Mutating an antibody Fv against a glutaredoxin-like protein

An exposed tryptophan, an isoleucine and a leucine share one surface with arginines, histidines, a lysine, a glutamine and a glutamate. A binder for such a site has to cover nonpolar groups without depriving the nearby polar ones of partners. The surface belongs to the glutaredoxin-like protein DUF836 from Actinomycetes, and the binder is an antibody Fv. All structures and effects described here come from computation, with no experimental measurement behind them.

Target sequence: MRTVKLTLIGKPGCHLCDDAREVIAGVRADAASRGVSTELEELDILQDPALARKYAEHIPVVQIGGKQHAIWRVDAVRLTAAIDKAARGGIFSQFVKDSPS

Starting Fv: VH: DVQLQESGPSLVKPSQTLSLTCSVTGDSVEDNAWSWIRKFPGNRLEYMGFVDFDGDTGYNPSLKSRISITRDTSKNQYYLDLNSVTTEDTATYYCANYAGIYWGQGTLVTVSA VL: DIVLTQSPATLSVTPGNSVSLSCRASQSISDKLHWYQQKSHESPRLLIKYASDRMSGIPSRFSGSGSGTDFTLSINSVETEDFGMYFCQQTKEQPDTFGGGTKLEIK

Predicted starting complex, target first:
Amino acid sequence: MRTVKLTLIGKPGCHLCDDAREVIAGVRADAASRGVSTELEELDILQDPALARKYAEHIPVVQIGGKQHAIWRVDAVRLTAAIDKAARGGIFSQFVKDSPS
Amino acid sequence: DVQLQESGPSLVKPSQTLSLTCSVTGDSVEDNAWSWIRKFPGNRLEYMGFVDFDGDTGYNPSLKSRISITRDTSKNQYYLDLNSVTTEDTATYYCANYAGIYWGQGTLVTVSA
Amino acid sequence: DIVLTQSPATLSVTPGNSVSLSCRASQSISDKLHWYQQKSHESPRLLIKYASDRMSGIPSRFSGSGSGTDFTLSINSVETEDFGMYFCQQTKEQPDTFGGGTKLEIK
Repeated sequence: MRTVKLTLIGKPGCHLCDDAREVIAGVRADAASRGVSTELEELDILQDPALARKYAEHIPVVQIGGKQHAIWRVDAVRLTAAIDKAARGGIFSQFVKDSPS
Repeated sequence: DVQLQESGPSLVKPSQTLSLTCSVTGDSVEDNAWSWIRKFPGNRLEYMGFVDFDGDTGYNPSLKSRISITRDTSKNQYYLDLNSVTTEDTATYYCANYAGIYWGQGTLVTVSA
Repeated sequence: DIVLTQSPATLSVTPGNSVSLSCRASQSISDKLHWYQQKSHESPRLLIKYASDRMSGIPSRFSGSGSGTDFTLSINSVETEDFGMYFCQQTKEQPDTFGGGTKLEIK
């Protein structure tokens, strides 16, 4: 299974961002206990004007593998399912390449 | 920066399919979740459905057998198809992102013989 | 479906006075209630998300409160640009639903 890259885009002092971070931490701990590896990158829109222009109204933004997963609030059950699906994606892609007629 | 614009017919006959396009500029259609909402005469709003970041859809059960929401990432557009329309489908139709931050200007669609 | 009941249906106010608009849910929606303004010939504009979280660029005279089933939008010192329709929306359960609206009009 692949390590699943997670991104949290937010800013300091954002209450919804703090809530999302707490949910993500819980989901990541559960994933690790099941042998599913994750990495979390946190981006601060105050440090990058391009991020601010794109995301300021939608923070916190949660991405899985660089694709949008959630804005404003993240659900633990949905995030867990999405992480598990992403962890299998590389296995799926490799199988398809090895099987074509 | 992000702008949404509805386009499509303003008049549709009963039993036909209503087809609308939302053109998105200033953002990539795959980077957001997108909705269709309509406002009936008398100011009642109805949430019709959405297409999410993965391309999965959720539809109002009152429309489930008639509604389809799709997207085309190469044209940066998403679409509404509403089958078998009646005069009760006369409304102003809005495209909007899921969070409700960006809205199109709305397009009035009249269903009449 | 979760029904949102807005009251009053019409609220007449002299500019400078303050008003409160009510939205009641048929079952608990925790804080998943959002407020929109729609002026004549315009698209809806999101004012407040999650009951009380004012959107960027919305004047501080707008505030939201409540949780569970009873929610209030308050407008302190109504200004002439505030007249129009106000809708609440719930996102607790699909399908999302809107209230019937409150028309804020000049007295």

Residues are numbered sequentially along each chain, not by an antibody numbering scheme. At the start, heavy CDR-H1 and CDR-H2 meet target K54, Q68 and H69, while CDR-H3 lies against target E57, H58, I71 and W72. The light chain touches target W72 and R73. Each candidate is compared with the parent sequence, meaning the best design up to that point.

1. The first candidate is light K49->M/S56->I. Light K49, a framework residue, rests against target W72, and light S56 grazes target E57. Predicted binding is much weaker, and the pair is dropped. The complex can no longer be modelled reliably, so new contacts cannot be read. Both mutations make polar positions hydrophobic, but their effects cannot be separated.

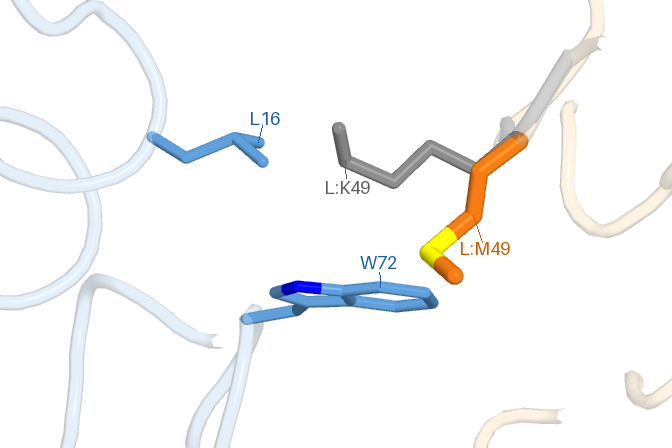
Light K49->M, overlaid on the parent pose near target L16 and W72, with the old side chain gray, the new one orange and target residues blue. Each close-up shows one of several predicted models, with close polar atoms joined by dashes; some don't hold up in repeat predictions, and the text doesn't count them.

2. Heavy D27->N removes a charge from a CDR-H1 residue that has no lasting contact with the target. The predicted effect is negative, and D27 stays. The asparagine finds no partner either. Elsewhere, light Y50 reaches target L16, and light K32 comes close to target R73. These like charges may repel, though the link to the mutation is unclear.

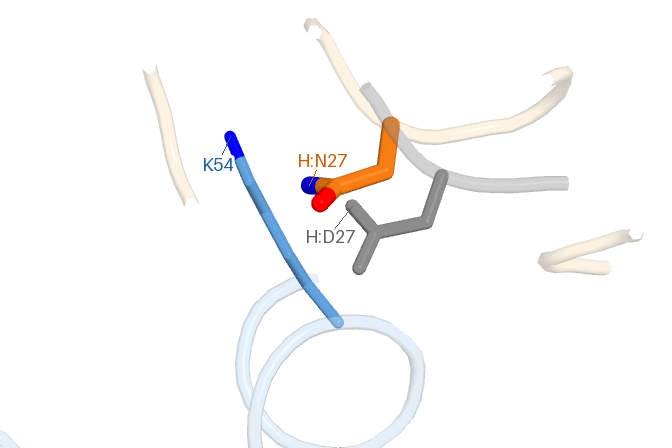
Heavy D27->N with target K54.

3. Light K32->Y replaces a CDR-L1 lysine that does not consistently touch the target. This candidate scores above the parent sequence and takes its place. The tyrosine brushes target R73 and the Fv repositions: heavy D31 settles against target Q68, heavy F53 reaches target A70, and heavy N97 loses its hydrogen bond to target H58. A neutral aromatic ring is plausibly a better neighbour for arginine than another positive charge.

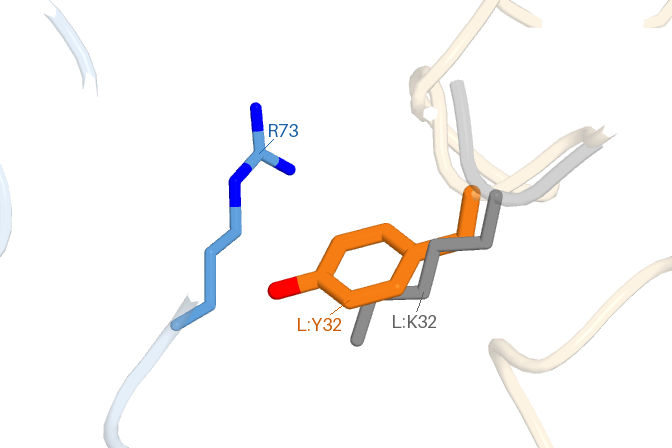
Light K32->Y with target R73.

4. Heavy F53->V shrinks a CDR-H2 side chain lying along target Q68, H69, A70 and I71. The mutation is expected to reduce affinity and is not kept. The binding geometry changes, with the valine meeting target F95 and heavy Y98 meeting target V96 and K97, all near the C-terminus. Valine is probably too short to hold the original strand, and a restored bond from heavy N97 to target H58 does not compensate.

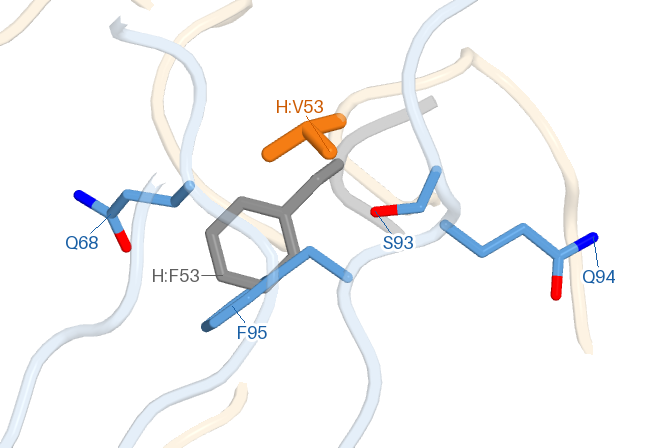
Heavy F53->V with target Q68, S93, Q94 and F95, the parent Fv overlaid on the new pose.

5. In CDR-H3, heavy Y98->K exchanges a tyrosine that has no regular partner on the target. Predicted binding is stronger, and K98 joins the parent sequence. The lysine also stays clear of the target, so contacts do not explain the gain. An indirect effect on the loop is possible.

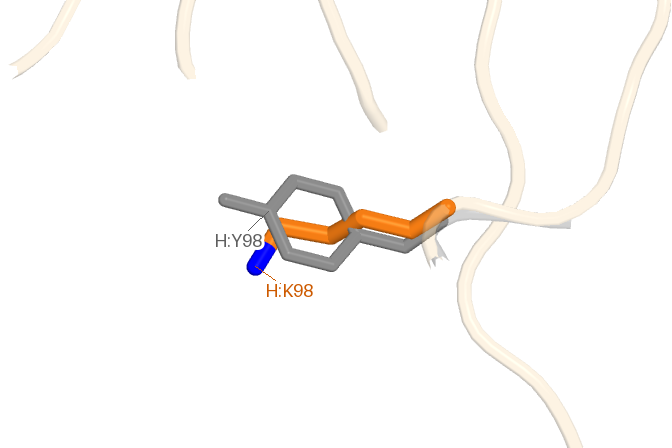
Heavy Y98->K, with no target residue near enough to be drawn.

6. Heavy F53->E puts an acid in place of the ring that contacts target Q68 and H69. The predicted effect is positive, and the mutation is carried forward. The glutamate forms a salt bridge with target R78, a backbone hydrogen bond with target K67, and both a hydrogen bond and close contact with target Q68. Its neighbours engage too: heavy D52 lies against R78, heavy D54 pairs with that arginine's charge, and heavy E30 gains a backbone hydrogen bond to K67. CDR-H3 gives up some contact with target E57 and H58. Glutamate seems to offer the reach that valine lacks, plus a charge suited to this basic patch.

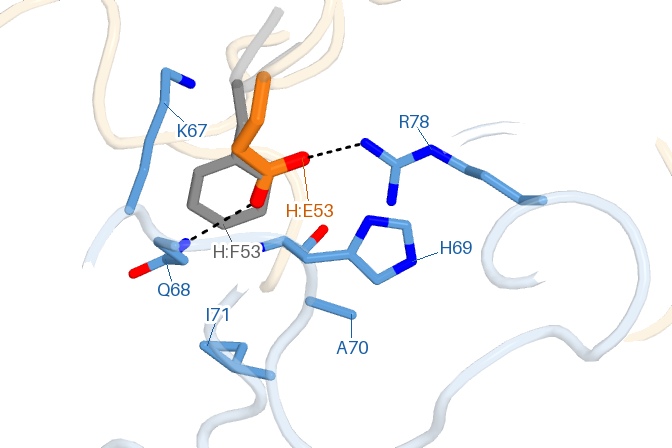
Heavy F53->E with target K67, Q68, H69 and R78.

7. Next comes heavy I101->S/light S56->N. Heavy I101 sits against target W72, while light S56 only skims target E57. The candidate scores below the parent sequence and is discarded. The serine still touches W72 and hydrogen bonds to target H58, as heavy Y102 loses its own bond to that histidine. The asparagine only grazes target A56 and E57, and heavy E30 and D52 lose contacts at target K67 and R78. Reduced nonpolar cover for the tryptophan may be the cost, although either mutation could be responsible.

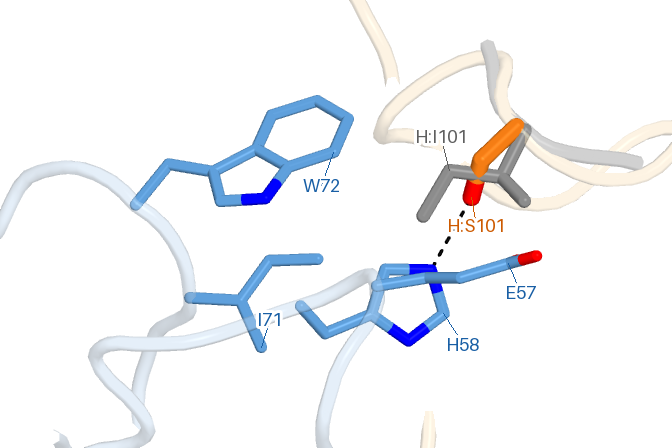
Heavy I101->S with target E57, H58, I71 and W72.

8. Light Y50->R alters a CDR-L2 tyrosine that spans target L16, W72 and R73. This is expected to reduce affinity sharply, so the tyrosine remains. No dependable binding geometry emerges. The likely problem is twofold: a ring that fits against nonpolar groups disappears, and a positive charge arrives beside target R73.

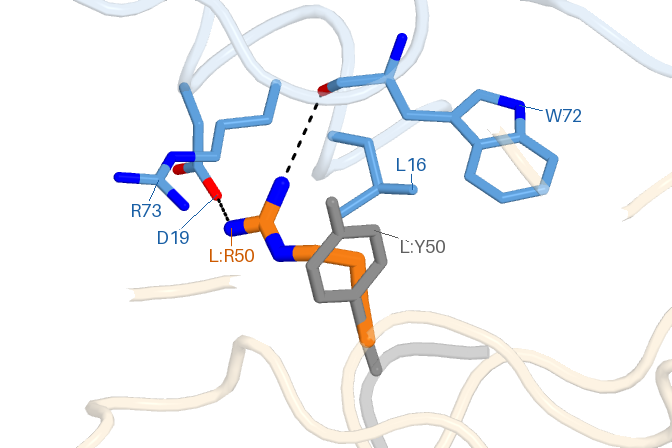
Light Y50->R with target L16, D19, W72 and R73.

9. Heavy D31->T/D52->L removes two acids. Heavy D31 has a backbone hydrogen bond to target Q68, and heavy D52 lies against target R78 in a salt bridge. Predicted binding is weaker, and neither mutation is retained. The Fv moves, leaving the threonine and leucine in only marginal contact with Q68 and R78, respectively. Heavy E53 and D54 lose their salt bridges to R78 as well. Disruption of this acidic cluster is a reasonable explanation, but the threonine's share is unknown.

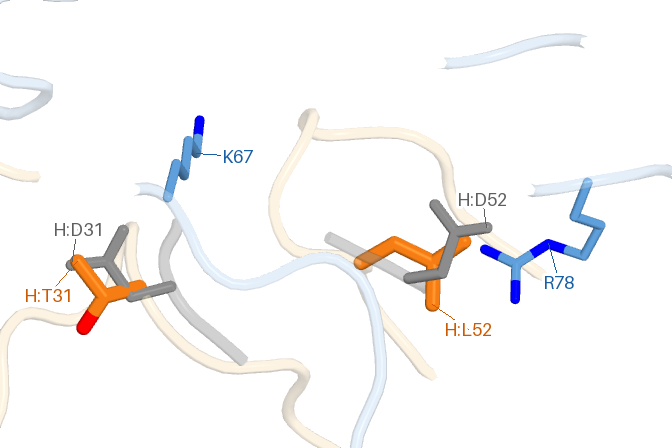
Heavy D31->T/D52->L with target K67 and R78.

10. Light K49->E reverses the charge of the lysine beside target W72. The predicted effect is strongly negative, and the parent sequence stands. As with the methionine-containing pair in candidate 1, the model cannot place the Fv with confidence, but here position 49 alone is changed. Lysine can lay its methylene chain and positive charge against an indole ring, a combination that neither replacement offers and that may matter here.

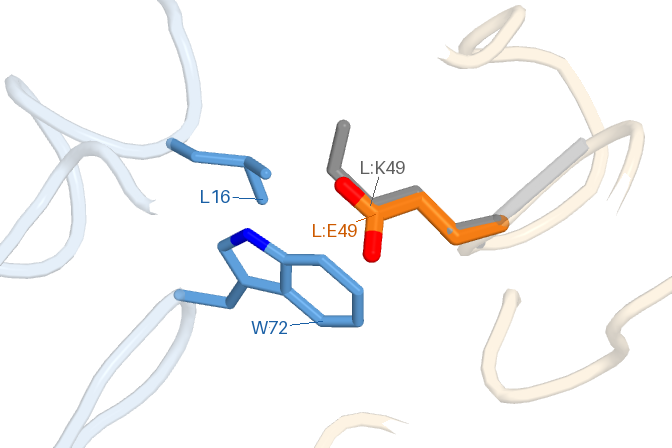
Light K49->E, overlaid on the parent pose near target L16 and W72.

11. Heavy G55->R adds a long, basic side chain at a CDR-H2 position with no stable target contact. It scores below the parent sequence and is set aside. The arginine gains no steady partner. Heavy E30 loses its backbone bond to target K67, while heavy I101 regains target H58. Glycine tolerates backbone angles that other residues resist, so the loop may depend on it.

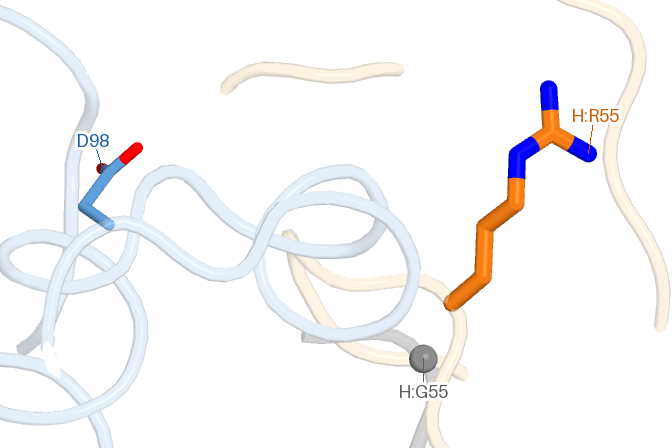
Heavy G55->R with target D98.

12. Heavy I101->V trims one carbon from the side chain touching target W72. Predicted binding is weaker, so isoleucine is kept. The valine still meets W72, and both it and heavy Y102 lie against target H58. These contacts do not account for the loss. Together with the serine in candidate 7, the result suggests that the full bulk of isoleucine fits best.

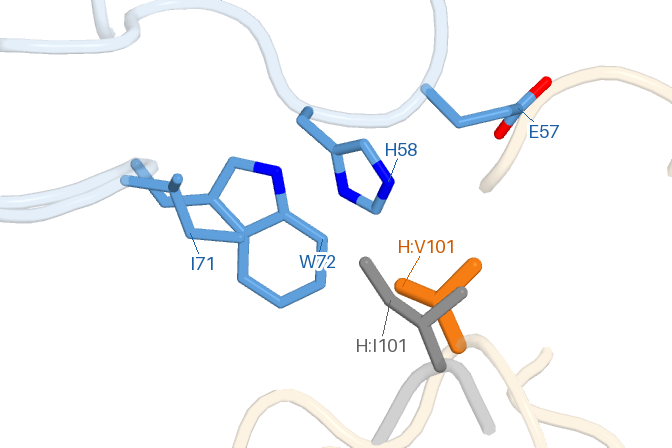
Heavy I101->V with target E57, H58, I71 and W72.

13. Heavy E53->P replaces the glutamate that bonds to target K67, Q68 and R78. The candidate scores far below the parent sequence and goes no further. Proline keeps only a nonbonded contact with Q68. Heavy D52 also lets go of R78, and heavy E30 of K67. With no charge, no backbone NH and a rigid ring, proline probably undoes the loop's whole polar network.

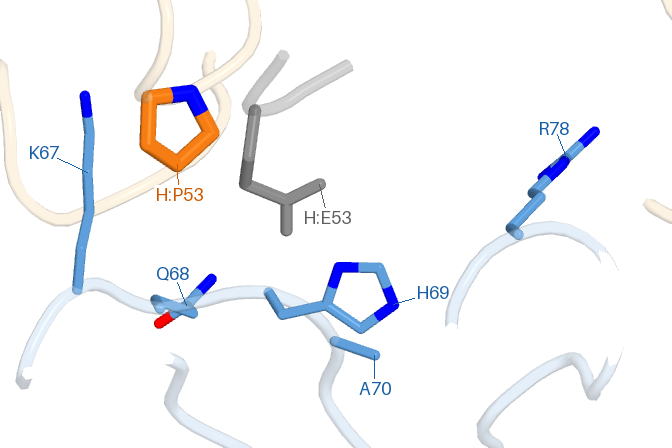
Heavy E53->P with target K67, Q68, H69 and R78.

14. Heavy A99->S adds a hydroxyl to a small CDR-H3 residue nestled against target I71 and W72. The mutation is expected to reduce affinity, and alanine stays. Serine touches the same residues but gains no hydrogen bond to the target. It likely pays for shedding water in a nonpolar spot and gets little back.

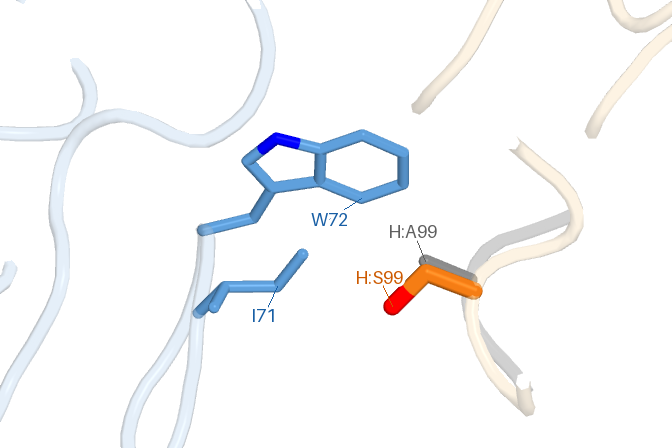
Heavy A99->S with target I71 and W72.

15. Heavy G55->D places an acid at the CDR-H2 glycine, which has no consistent hold on the target. The predicted effect is negative, leaving the parent sequence unchanged. The aspartate makes no lasting contact. Heavy D54 gains a salt bridge to target K67, but contacts fall away between heavy E30 and K67, heavy D52 and target R78, and light Y32 and target R73. Since both charges fare poorly here, losing glycine is the likelier cause.

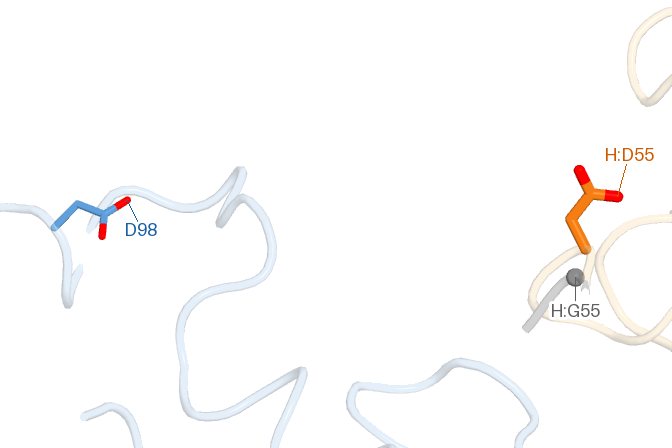
Heavy G55->D with target D98.

16. Light D31->N neutralizes the CDR-L1 aspartate that forms a salt bridge with target R73. Predicted binding is essentially unchanged, and the parent sequence keeps D31. The asparagine hydrogen bonds to the same arginine, which suggests that a polar partner is enough here even without a charge.

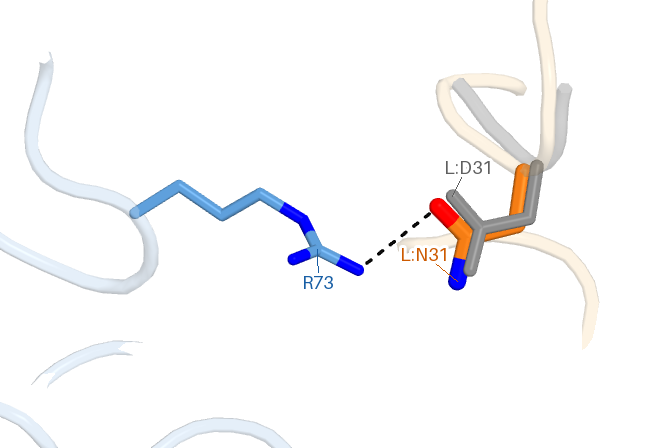
Light D31->N with target R73.

17. Heavy D31->N/D54->Y changes an aspartate with a backbone hydrogen bond to target Q68 and another with a salt bridge to target R78. The pair is expected to enhance affinity and becomes the parent sequence. The asparagine preserves the bond to Q68. The tyrosine hydrogen bonds to target H69 and lies across H69, R78 and A82, while heavy E30 loses its bond to target K67. With heavy D52 and E53 still pairing with R78, a ring may add more than a third acid does. Neither mutation is tested alone, however, so the gain belongs to the pair.

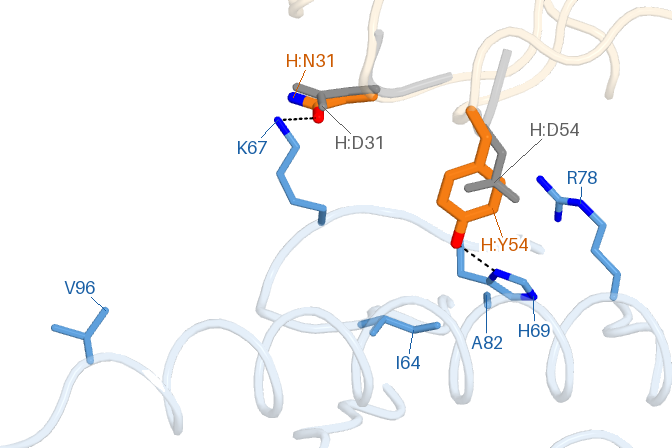
Heavy D31->N/D54->Y with target K67, H69, R78 and A82.

18. Heavy A99->V enlarges the side chain that meets target I71 and W72. It scores about level with the parent sequence and is not adopted. Valine keeps the same partners. Set beside the serine result, this suggests that the position accepts a little more bulk provided it stays nonpolar.

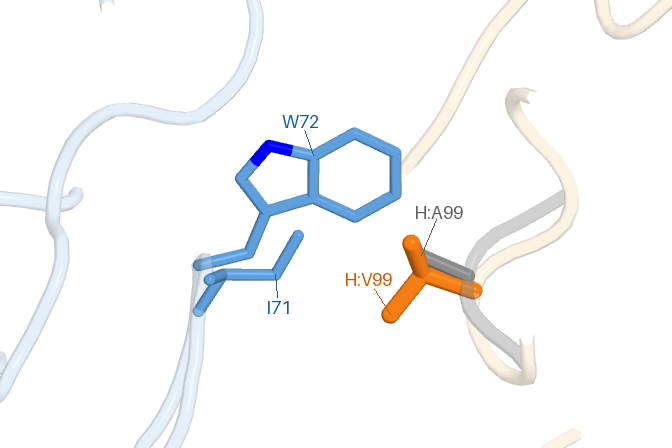
Heavy A99->V with target I71 and W72.

The best design overall is candidate 17, which carries light K32->Y and heavy D31->N/F53->E/D54->Y/Y98->K. It scores far above the starting Fv, and its interface is predicted with confidence.

Final Fv: VH: DVQLQESGPSLVKPSQTLSLTCSVTGDSVENNAWSWIRKFPGNRLEYMGFVDEYGDTGYNPSLKSRISITRDTSKNQYYLDLNSVTTEDTATYYCANKAGIYWGQGTLVTVSA VL: DIVLTQSPATLSVTPGNSVSLSCRASQSISDYLHWYQQKSHESPRLLIKYASDRMSGIPSRFSGSGSGTDFTLSINSVETEDFGMYFCQQTKEQPDTFGGGTKLEIK

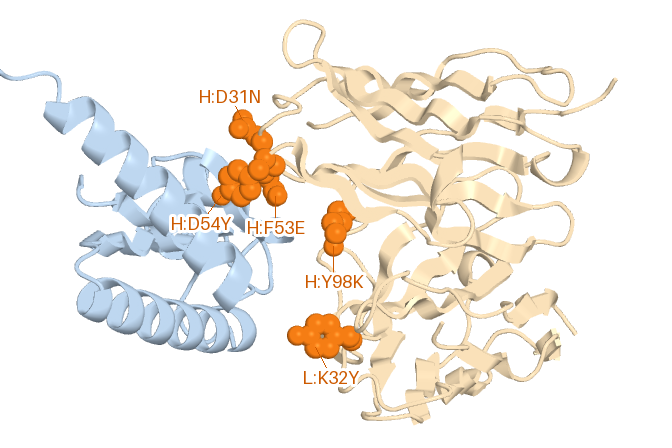
The final complex, with the target pale blue, the Fv pale orange and the side chains that differ from the start as orange spheres.

The predictions favor a binder that engages two neighbouring patches. The first centres on target W72, which is enclosed by light L46, K49, Y50 and M55 and heavy A99 and I101. The preferred residues are lysine at light 49, tyrosine at light 50, isoleucine at heavy 101, and alanine or valine at heavy 99. Beside it, target R73 is suited by tyrosine at light 32 and either aspartate or asparagine at light 31.

The second patch runs from target K67, Q68 and H69 to R78. Here the predictions favor glutamate at heavy 53 and aspartate at heavy 52, accompanied by tyrosine at heavy 54 and asparagine at heavy 31. Away from direct contact, they prefer aspartate at heavy 27, glycine at heavy 55 and lysine at heavy 98. They disfavor positive charge next to target R73, an acid at light 49, a hydroxyl at heavy 99, a smaller residue at heavy 101, and valine or proline at heavy 53.